Interviewer: What surface of the target does the binder cover?

Designer: It lies across helices and strand edges of a Eubacteriaceae protein from the ribosomal L7Ae/L30e/S12e/Gadd45 family, where nonpolar patches sit among charged side chains. The binder is an antibody Fv. All structures and binding outcomes here are computed predictions, not measurements.

Interviewer: The target sequence is: MVEKEMNRETLKLVVVATDTSDRIWAKYERFCKEKGIPALRASTKEELGKAVGKKAAAVAGFKDQNQSDNLVKLYENLKETGGVL

The starting antibody, numbered sequentially along each chain, is: VH: EVQLLESGGGVVQPGGSLRLSCAASGFTFSTYGMNWVRQAPGRGLEWVSAISDDGSSTYYADSVKGRFTISRDNSKNTLYLQMNSLRAEDTAVYYCAKEGLQITGPGDLGSLSYWGQGTLVTVSS VL: DIVMTQSPLSLPVTPGEPASISCRSSQSLLYNNSFNYLDWYLQKPGQSPQLLIYLASIRASGVPDRFSGSGSGTDFTLKISRVEAEDVGVYYCMQSFQTPPTFGQGTRLEIK

Predicted complex (target, then binder):
Amino acid sequence: MVEKEMNRETLKLVVVATDTSDRIWAKYERFCKEKGIPALRASTKEELGKAVGKKAAAVAGFKDQNQSDNLVKLYENLKETGGVL
Amino acid sequence: EVQLLESGGGVVQPGGSLRLSCAASGFTFSTYGMNWVRQAPGRGLEWVSAISDDGSSTYYADSVKGRFTISRDNSKNTLYLQMNSLRAEDTAVYYCAKEGLQITGPGDLGSLSYWGQGTLVTVSS
Amino acid sequence: DIVMTQSPLSLPVTPGEPASISCRSSQSLLYNNSFNYLDWYLQKPGQSPQLLIYLASIRASGVPDRFSGSGSGTDFTLKISRVEAEDVGVYYCMQSFQTPPTFGQGTRLEIK
Repeated sequence: MVEKEMNRETLKLVVVATDTSDRIWAKYERFCKEKGIPALRASTKEELGKAVGKKAAAVAGFKDQNQSDNLVKLYENLKETGGVL
Repeated sequence: EVQLLESGGGVVQPGGSLRLSCAASGFTFSTYGMNWVRQAPGRGLEWVSAISDDGSSTYYADSVKGRFTISRDNSKNTLYLQMNSLRAEDTAVYYCAKEGLQITGPGDLGSLSYWGQGTLVTVSS
Repeated sequence: DIVMTQSPLSLPVTPGEPASISCRSSQSLLYNNSFNYLDWYLQKPGQSPQLLIYLASIRASGVPDRFSGSGSGTDFTLKISRVEAEDVGVYYCMQSFQTPPTFGQGTRLEIK
């Protein structure tokens, strides 16, 4: 799903959960740079799943710019404070 | 709370060397890129150098390439700037700055979310 | 290198009044219709710089909501809806779209 949407260039942001492997992060980081899609390593699989209406998600893509701005702000605050949503 | 404390500034003659240090605490140092930014007295801000979170990539302003070397020791939570062949125009307050959460983009560097208090380097004959 | 141009360079303001600072880049800072890689920093008298706004419009942690950033591409604006005495200092825009990152020359905000 995310890879297919990346090929259509409709995504504003891709988030890769921090509790995924470094290899998965490197894959999506490279692919997103090739497609010109901003990528962010943040959240957990569980928290990211909640953001997309699932129990868990290793990777999620977002099409809405305002939602993407809010997620960046949210994850920055969480990492700086160590808090949980 | 994030804290960055620079040290190692001082007065040195042209052609001399100094090593700046930046002690970091209050965050996981090894997961963030780090930068040096300088400000000549009464002047604006000038980016100097950056290093990636694991130290694998380094970047320099053209004005300092070949003279300055950025490095980090993630086991000591410390950022360094080795400054050689110093010139009068290098006189400035040097700030270390922590990048924020890295969102990938067209460039290699991110926003500078926290800054230290700065250390003064004076290059004077 | 991307040149960043700020205006005005000096901005006297009466407390309680709004303020607006412009930043223009020599090339677009918009990445693939997503984010603009443009930050705003404030350096208060005798202090080091602090991040106010990143990615053109996102307020940094602890920054009051009277500060807002807007703009896209090459033209960006920082607005302060009601200037307070603690807002005095020099405001810098910076681009992180391209290495090397570059700063505007600064806008000095003063209480008149």

I'll call antibody residues heavy or light, so the rest are the target's. Do heavy T31→S and light S34→T weaken the interaction?

Designer: No, the predicted interaction is essentially unaffected, and the starting design stays the running best. Heavy T31 only grazes K79, so serine gives up little. Light T34 keeps the serine's contacts with K12 and P38 and its backbone hydrogen bond to Q65.

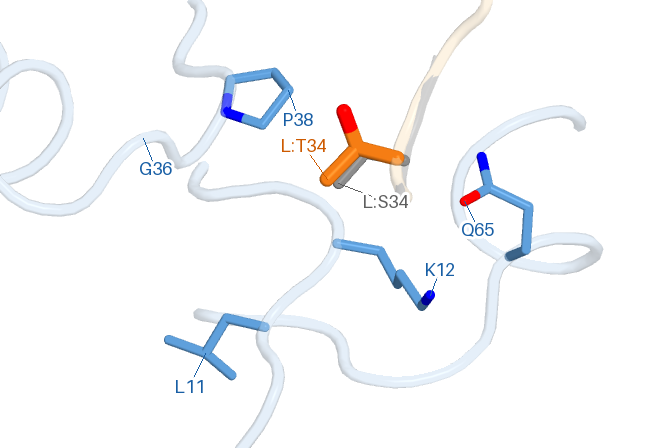
Light S34→T near K12, P38 and Q65, with the old side chain gray, the new one orange and target residues blue. In every panel, a dashed line is a polar contact in that particular model; the text follows the consensus of the predictions, so the two can differ.

Interviewer: Before I order light F35→N, does it hurt binding?

Designer: Yes, predicted binding suffers badly. Light F35, in CDR-L1, nestles among L13, P38, S68, D69 and V72, while the asparagine variant has no reliable placement on the target. A small polar amide probably cannot replace a ring against that partly nonpolar patch.

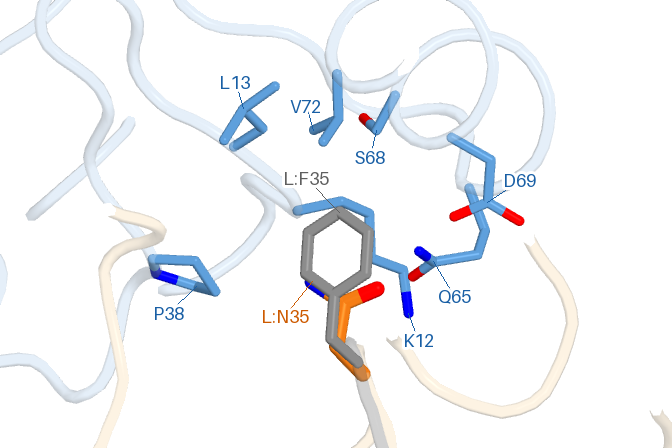
Light F35→N laid onto the earlier design's pose, near L13, P38, S68, D69 and V72.

Interviewer: With light F35→Y, does the binder become less sticky?

Designer: Yes, it is predicted to be less sticky. Tyrosine keeps P38 and forms hydrogen bonds to S68 and D69, but loses L13 and V72. Accommodating the hydroxyl seems to cost more in nonpolar fit than those bonds repay.

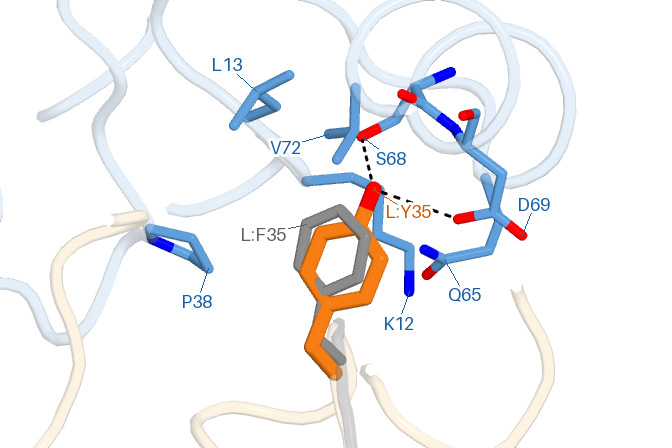
Light F35→Y among L13, P38, S68, D69 and V72.

Interviewer: After heavy Y32→V and light S57→T, does it bind more or less avidly?

Designer: Apparently neither, as modelled binding looks unchanged. Heavy Y32 rests against K79, which valine hardly reaches, so that contact seems dispensable. Light 57 skims D69 either way. Neither change is kept.

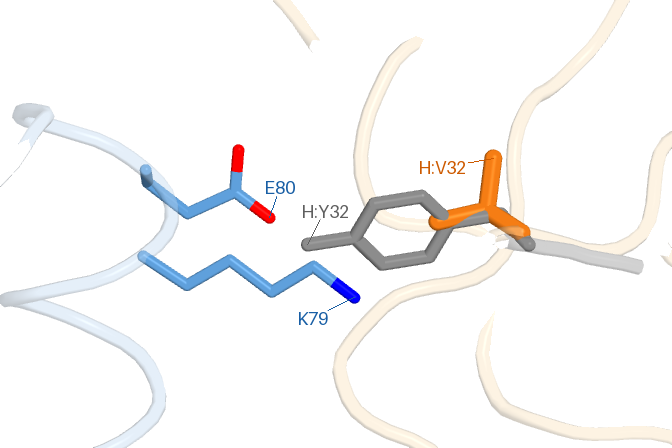
Heavy Y32→V beside K79 and E80.

Interviewer: Is heavy Y114→R a stronger or weaker binder than the running best?

Designer: Stronger, by prediction, and it becomes the running best. In CDR-H3, the tyrosine merely leans on E80, whereas arginine forms a salt bridge with it. Matching that negative charge probably explains the gain. Heavy V2 and heavy K98 also settle against E80, and heavy I103 reaches L40.

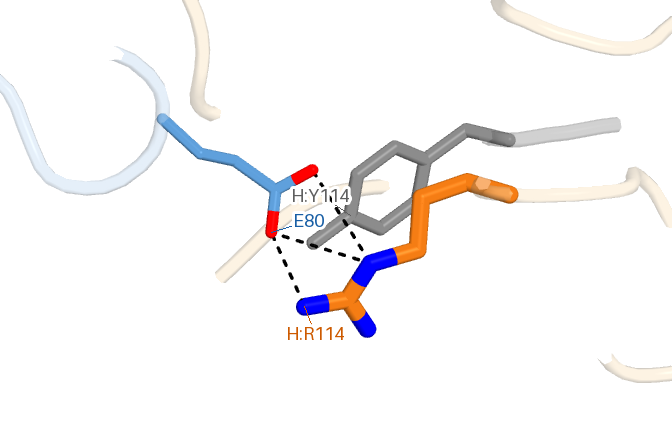
Heavy Y114→R beside E80.

Interviewer: True or false: light S34→Y makes it a weaker binder.

Designer: True, it is predicted to be far weaker. Serine fits against K12 and P38 while its backbone bonds to Q65, but with tyrosine no dependable complex emerges. Since threonine is tolerated, there is probably room here only for something small.

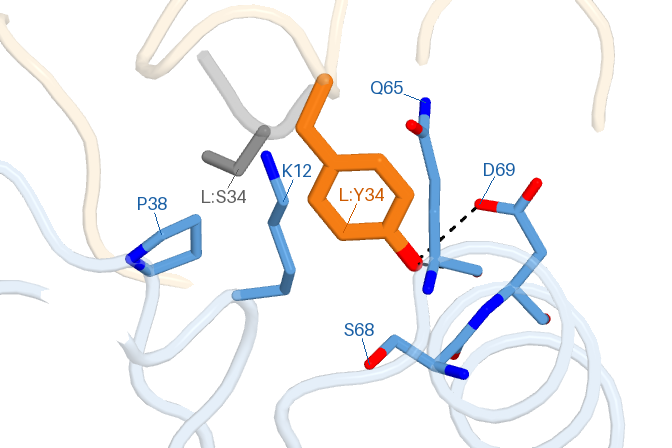
Light S34→Y near K12, P38 and Q65.

Interviewer: Do heavy K98→N and light Y31→V weaken the interaction?

Designer: Yes, the predicted interaction weakens sharply, and the binding pose becomes uncertain. Asparagine lacks the charge for heavy K98's salt bridge to E80, and valine lacks the ring that light Y31 lays over G36 and P38. Either loss could be responsible.

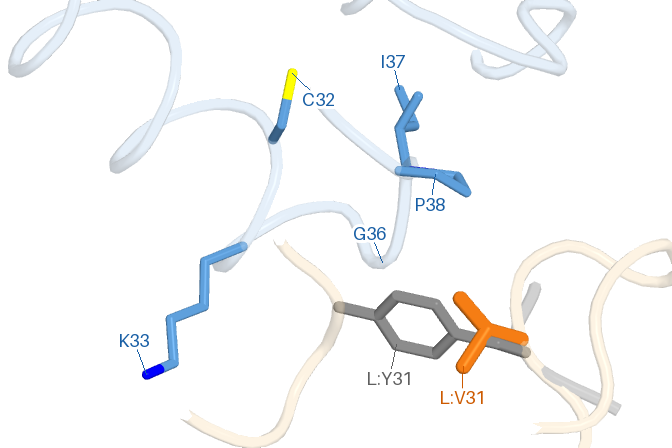
Light Y31→V near G36, I37 and P38.

Interviewer: Would light Y31→K with light L55→Y hurt binding?

Designer: Yes, binding is expected to suffer. Light K31 retains G36 but loses P38. Light Y55 presses on V72, which leucine only brushed, and heavy T104 gains E29, yet these don't compensate. Aromatic rings stack well on proline, so I suspect the lost ring, though the changes aren't separated.

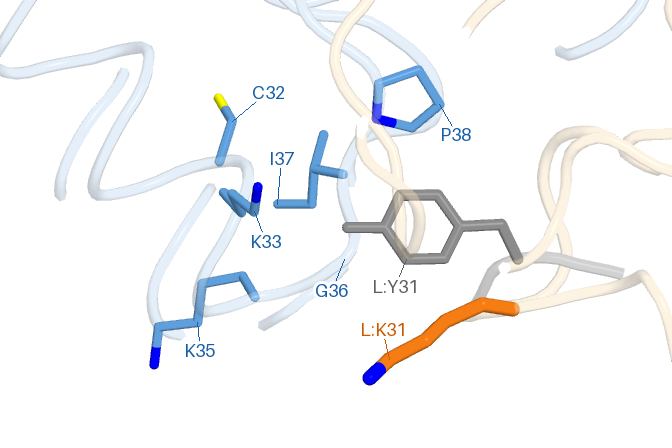
Light Y31→K near K33, G36 and P38.

Interviewer: With heavy I103→V and light S61→R, is it less sticky?

Designer: No, it is predicted to be stickier, and both changes join the running best. Heavy V103 keeps V72 but gives up P38 and L40, and heavy K98 lies less closely against E80. In CDR-L2, light S61 hardly reaches N77, while arginine extends along N77 and T81 and makes a salt bridge with E80. That added reach and charge is a plausible cause, but neither change is tested alone.

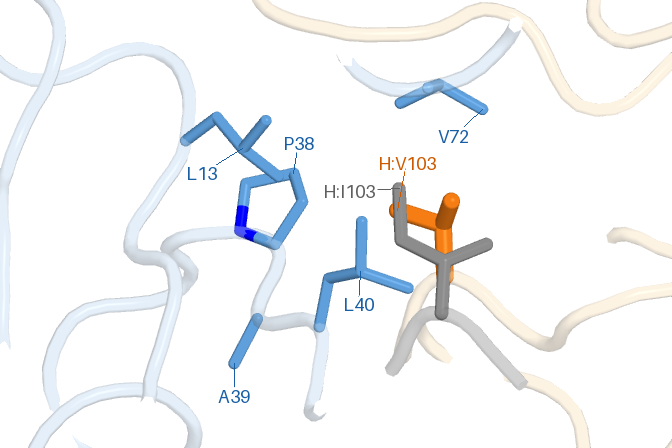
Heavy I103→V near P38, L40 and V72.

Interviewer: After light T99→S, does it bind more or less avidly?

Designer: Neither, the prediction suggests, so the running best stands. This CDR-L3 position makes no lasting contact with the target as either residue.

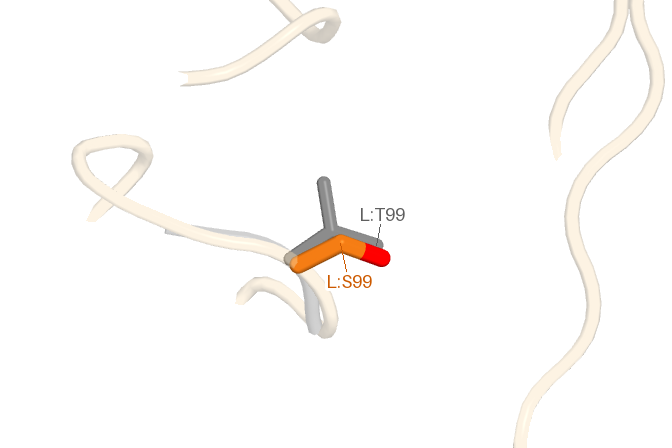
Light T99→S, with no target residue close enough to draw.

Interviewer: Is light F35→M stronger or weaker than the running best?

Designer: Much weaker in the prediction, with no trustworthy pose. Methionine is nonpolar but flexible, and lacks a flat face. Taken with asparagine and tyrosine, this suggests that the patch around L13, P38 and V72 needs both phenylalanine's shape and its nonpolar character.

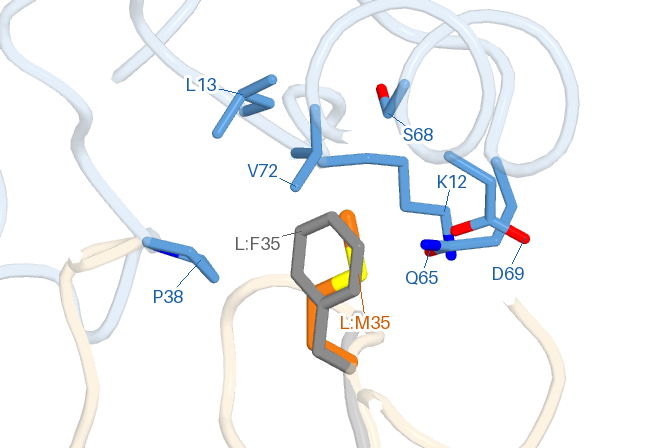
Light F35→M laid onto the earlier design's pose, near L13, P38 and V72.

Interviewer: True or false: heavy T104→A with light S57→L weakens binding.

Designer: True, predicted binding is weaker. Heavy A104 keeps the backbone pairing with A39 on the target's strand, but loses threonine's contact with W25 and its side-chain hydrogen bond to the A39 backbone. Light 57 still only skims D69, so the threonine is the likelier loss.

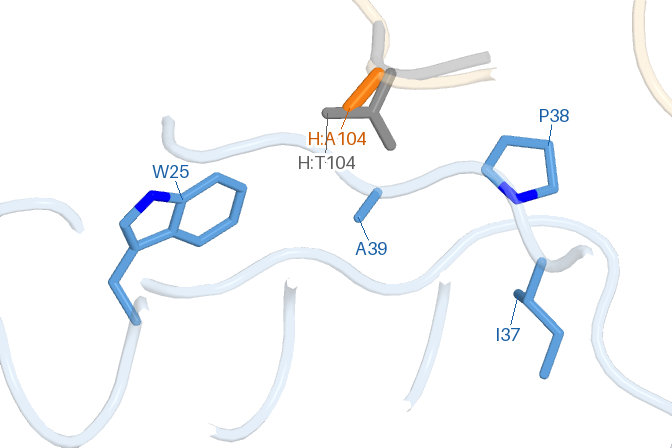
Heavy T104→A near W25 and A39.

Interviewer: Do light Y31→T and light R61→T weaken the interaction?

Designer: Yes, they weaken the modelled interaction. Light T31 keeps P38 but loses G36, and neighbouring light N32 loses its hydrogen bond to the G36 backbone. Light T61 bonds to N77 but forfeits T81 and the E80 salt bridge. Both shorter side chains cover less target, and either may matter.

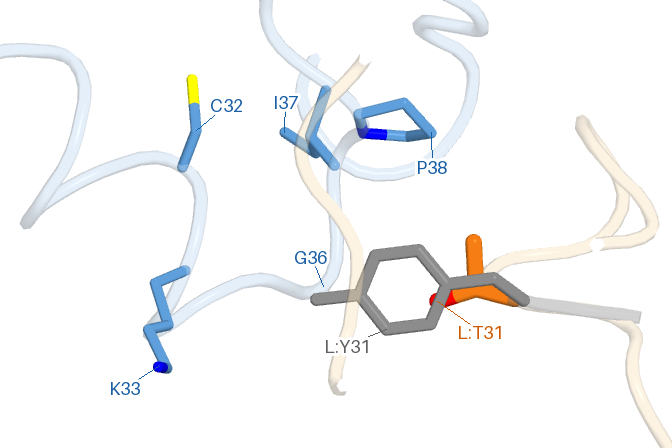
Light Y31→T near G36, I37 and P38.

Interviewer: Before I order heavy Q102→R with light N32→G, do they hurt binding?

Designer: No, they are predicted to help, and both enter the running best. The contacts don't explain why. Heavy 102 only brushes A39 and L40 before and after, while light G32 gives up asparagine's hydrogen bond and close fit to G36.

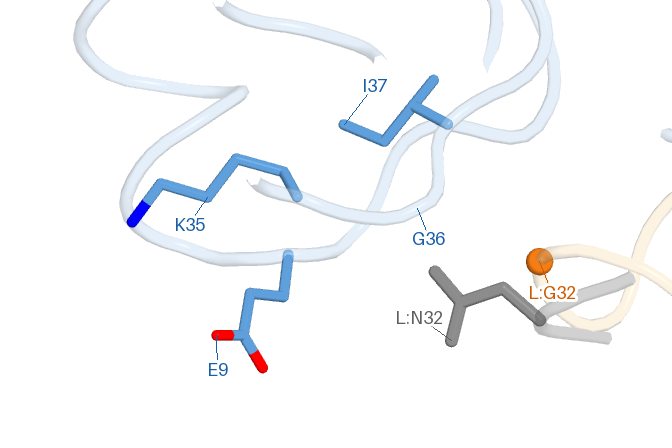
Light N32→G near K35, G36 and I37.

Interviewer: With heavy L101→K and light Y31→M, does it become less sticky?

Designer: Yes, far less sticky by prediction, with no convincing placement. Heavy L101 sits against L40, Y75 and E76, with a backbone hydrogen bond to E76. Lysine would bring charge to that largely nonpolar spot, while methionine removes the ring over G36 and P38. I can't apportion the damage.

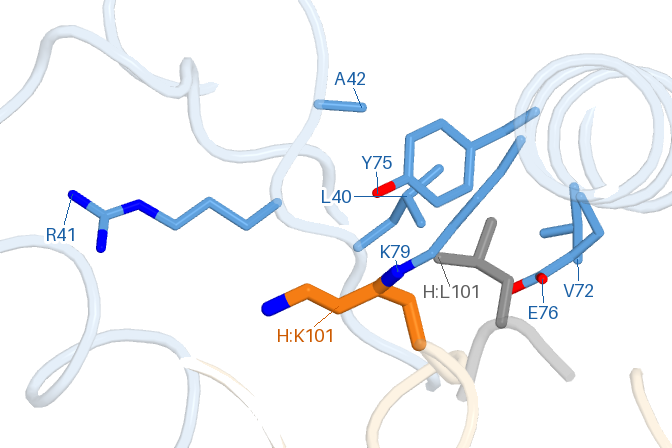
Heavy L101→K near L40, Y75, E76 and K79.

Interviewer: After heavy Y32→F and light N33→F, is binding more or less avid?

Designer: Less avid, the prediction suggests. Heavy F32 still meets K79, and light F33 keeps the backbone hydrogen bond to K12, so the contacts leave the drop unexplained.

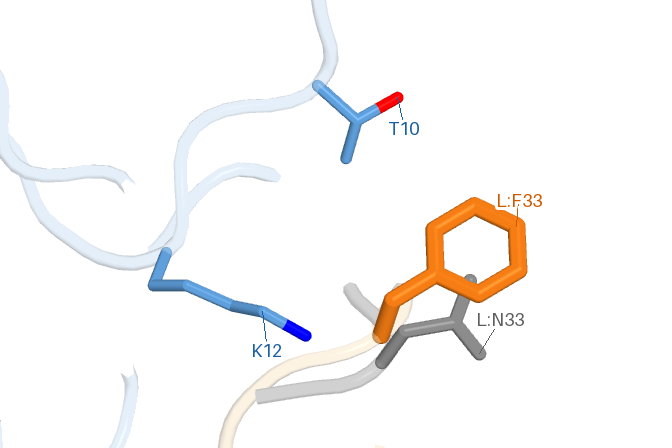
Light N33→F beside T10 and K12.

Interviewer: Is heavy L101→F with light Y54→D stronger or weaker than the running best?

Designer: It is predicted to be far weaker. Heavy F101 keeps leucine's neighbours and adds K79, but loses the backbone bond to E76. In the framework, light Y54 only grazes the target, whereas aspartate puts a negative charge near E76. Heavy V103 gains L40 and heavy S113 bonds to E80, but heavy V2 leaves E80, and heavy T31 and heavy Y32 leave K79. Extra bulk, charge repulsion or both may be shifting the fit.

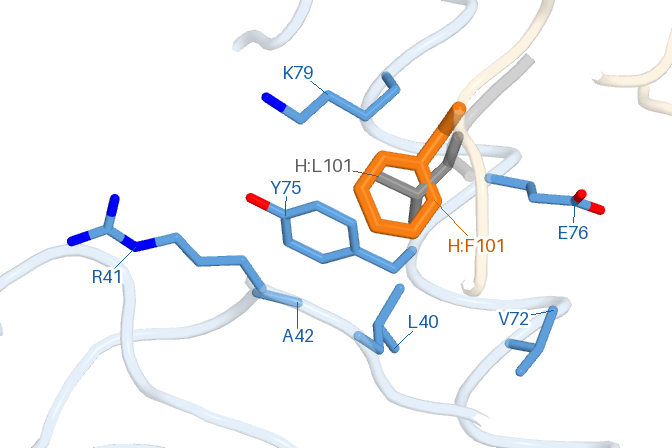
Heavy L101→F near L40, Y75, E76 and K79.

Interviewer: Which design comes out best overall?

Designer: The one carrying heavy Q102→R, heavy I103→V, heavy Y114→R, light N32→G and light S61→R. It is predicted to bind far better than the start, with a confidently modelled interface.

Its sequence is: VH: EVQLLESGGGVVQPGGSLRLSCAASGFTFSTYGMNWVRQAPGRGLEWVSAISDDGSSTYYADSVKGRFTISRDNSKNTLYLQMNSLRAEDTAVYYCAKEGLRVTGPGDLGSLSRWGQGTLVTVSS VL: DIVMTQSPLSLPVTPGEPASISCRSSQSLLYGNSFNYLDWYLQKPGQSPQLLIYLASIRARGVPDRFSGSGSGTDFTLKISRVEAEDVGVYYCMQSFQTPPTFGQGTRLEIK

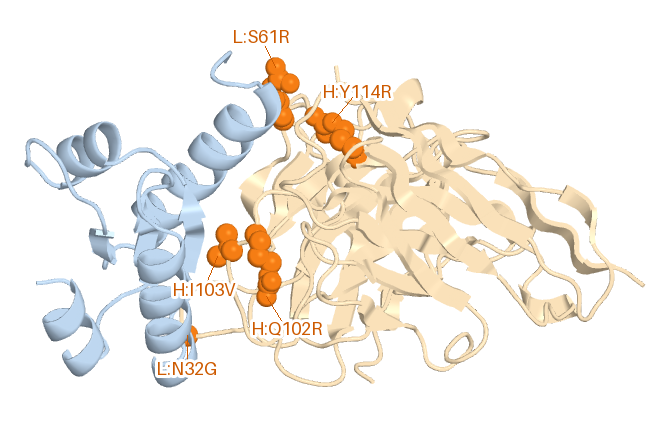
The final complex, with the target pale blue, the binder pale orange and side chains that differ from the start as orange spheres.

Interviewer: So what does this target want from a binder?

Designer: The predictions favor phenylalanine at light 35 against L13, P38 and V72, with a small residue at light 34. They also favor positive charge around E80, most clearly arginine at heavy 114, alongside heavy K98. Light R61 rests on N77 and T81, although its salt bridge is absent from the final model.

On evidence from paired changes only, they favor tyrosine at light 31 over G36 and P38, leucine at heavy 101 against L40 and Y75, and threonine at heavy 104 beside W25 and A39. They argue against bulk at light 34, trading light F35's nonpolar fit for hydrogen bonds and, more tentatively, placing an acid near E76.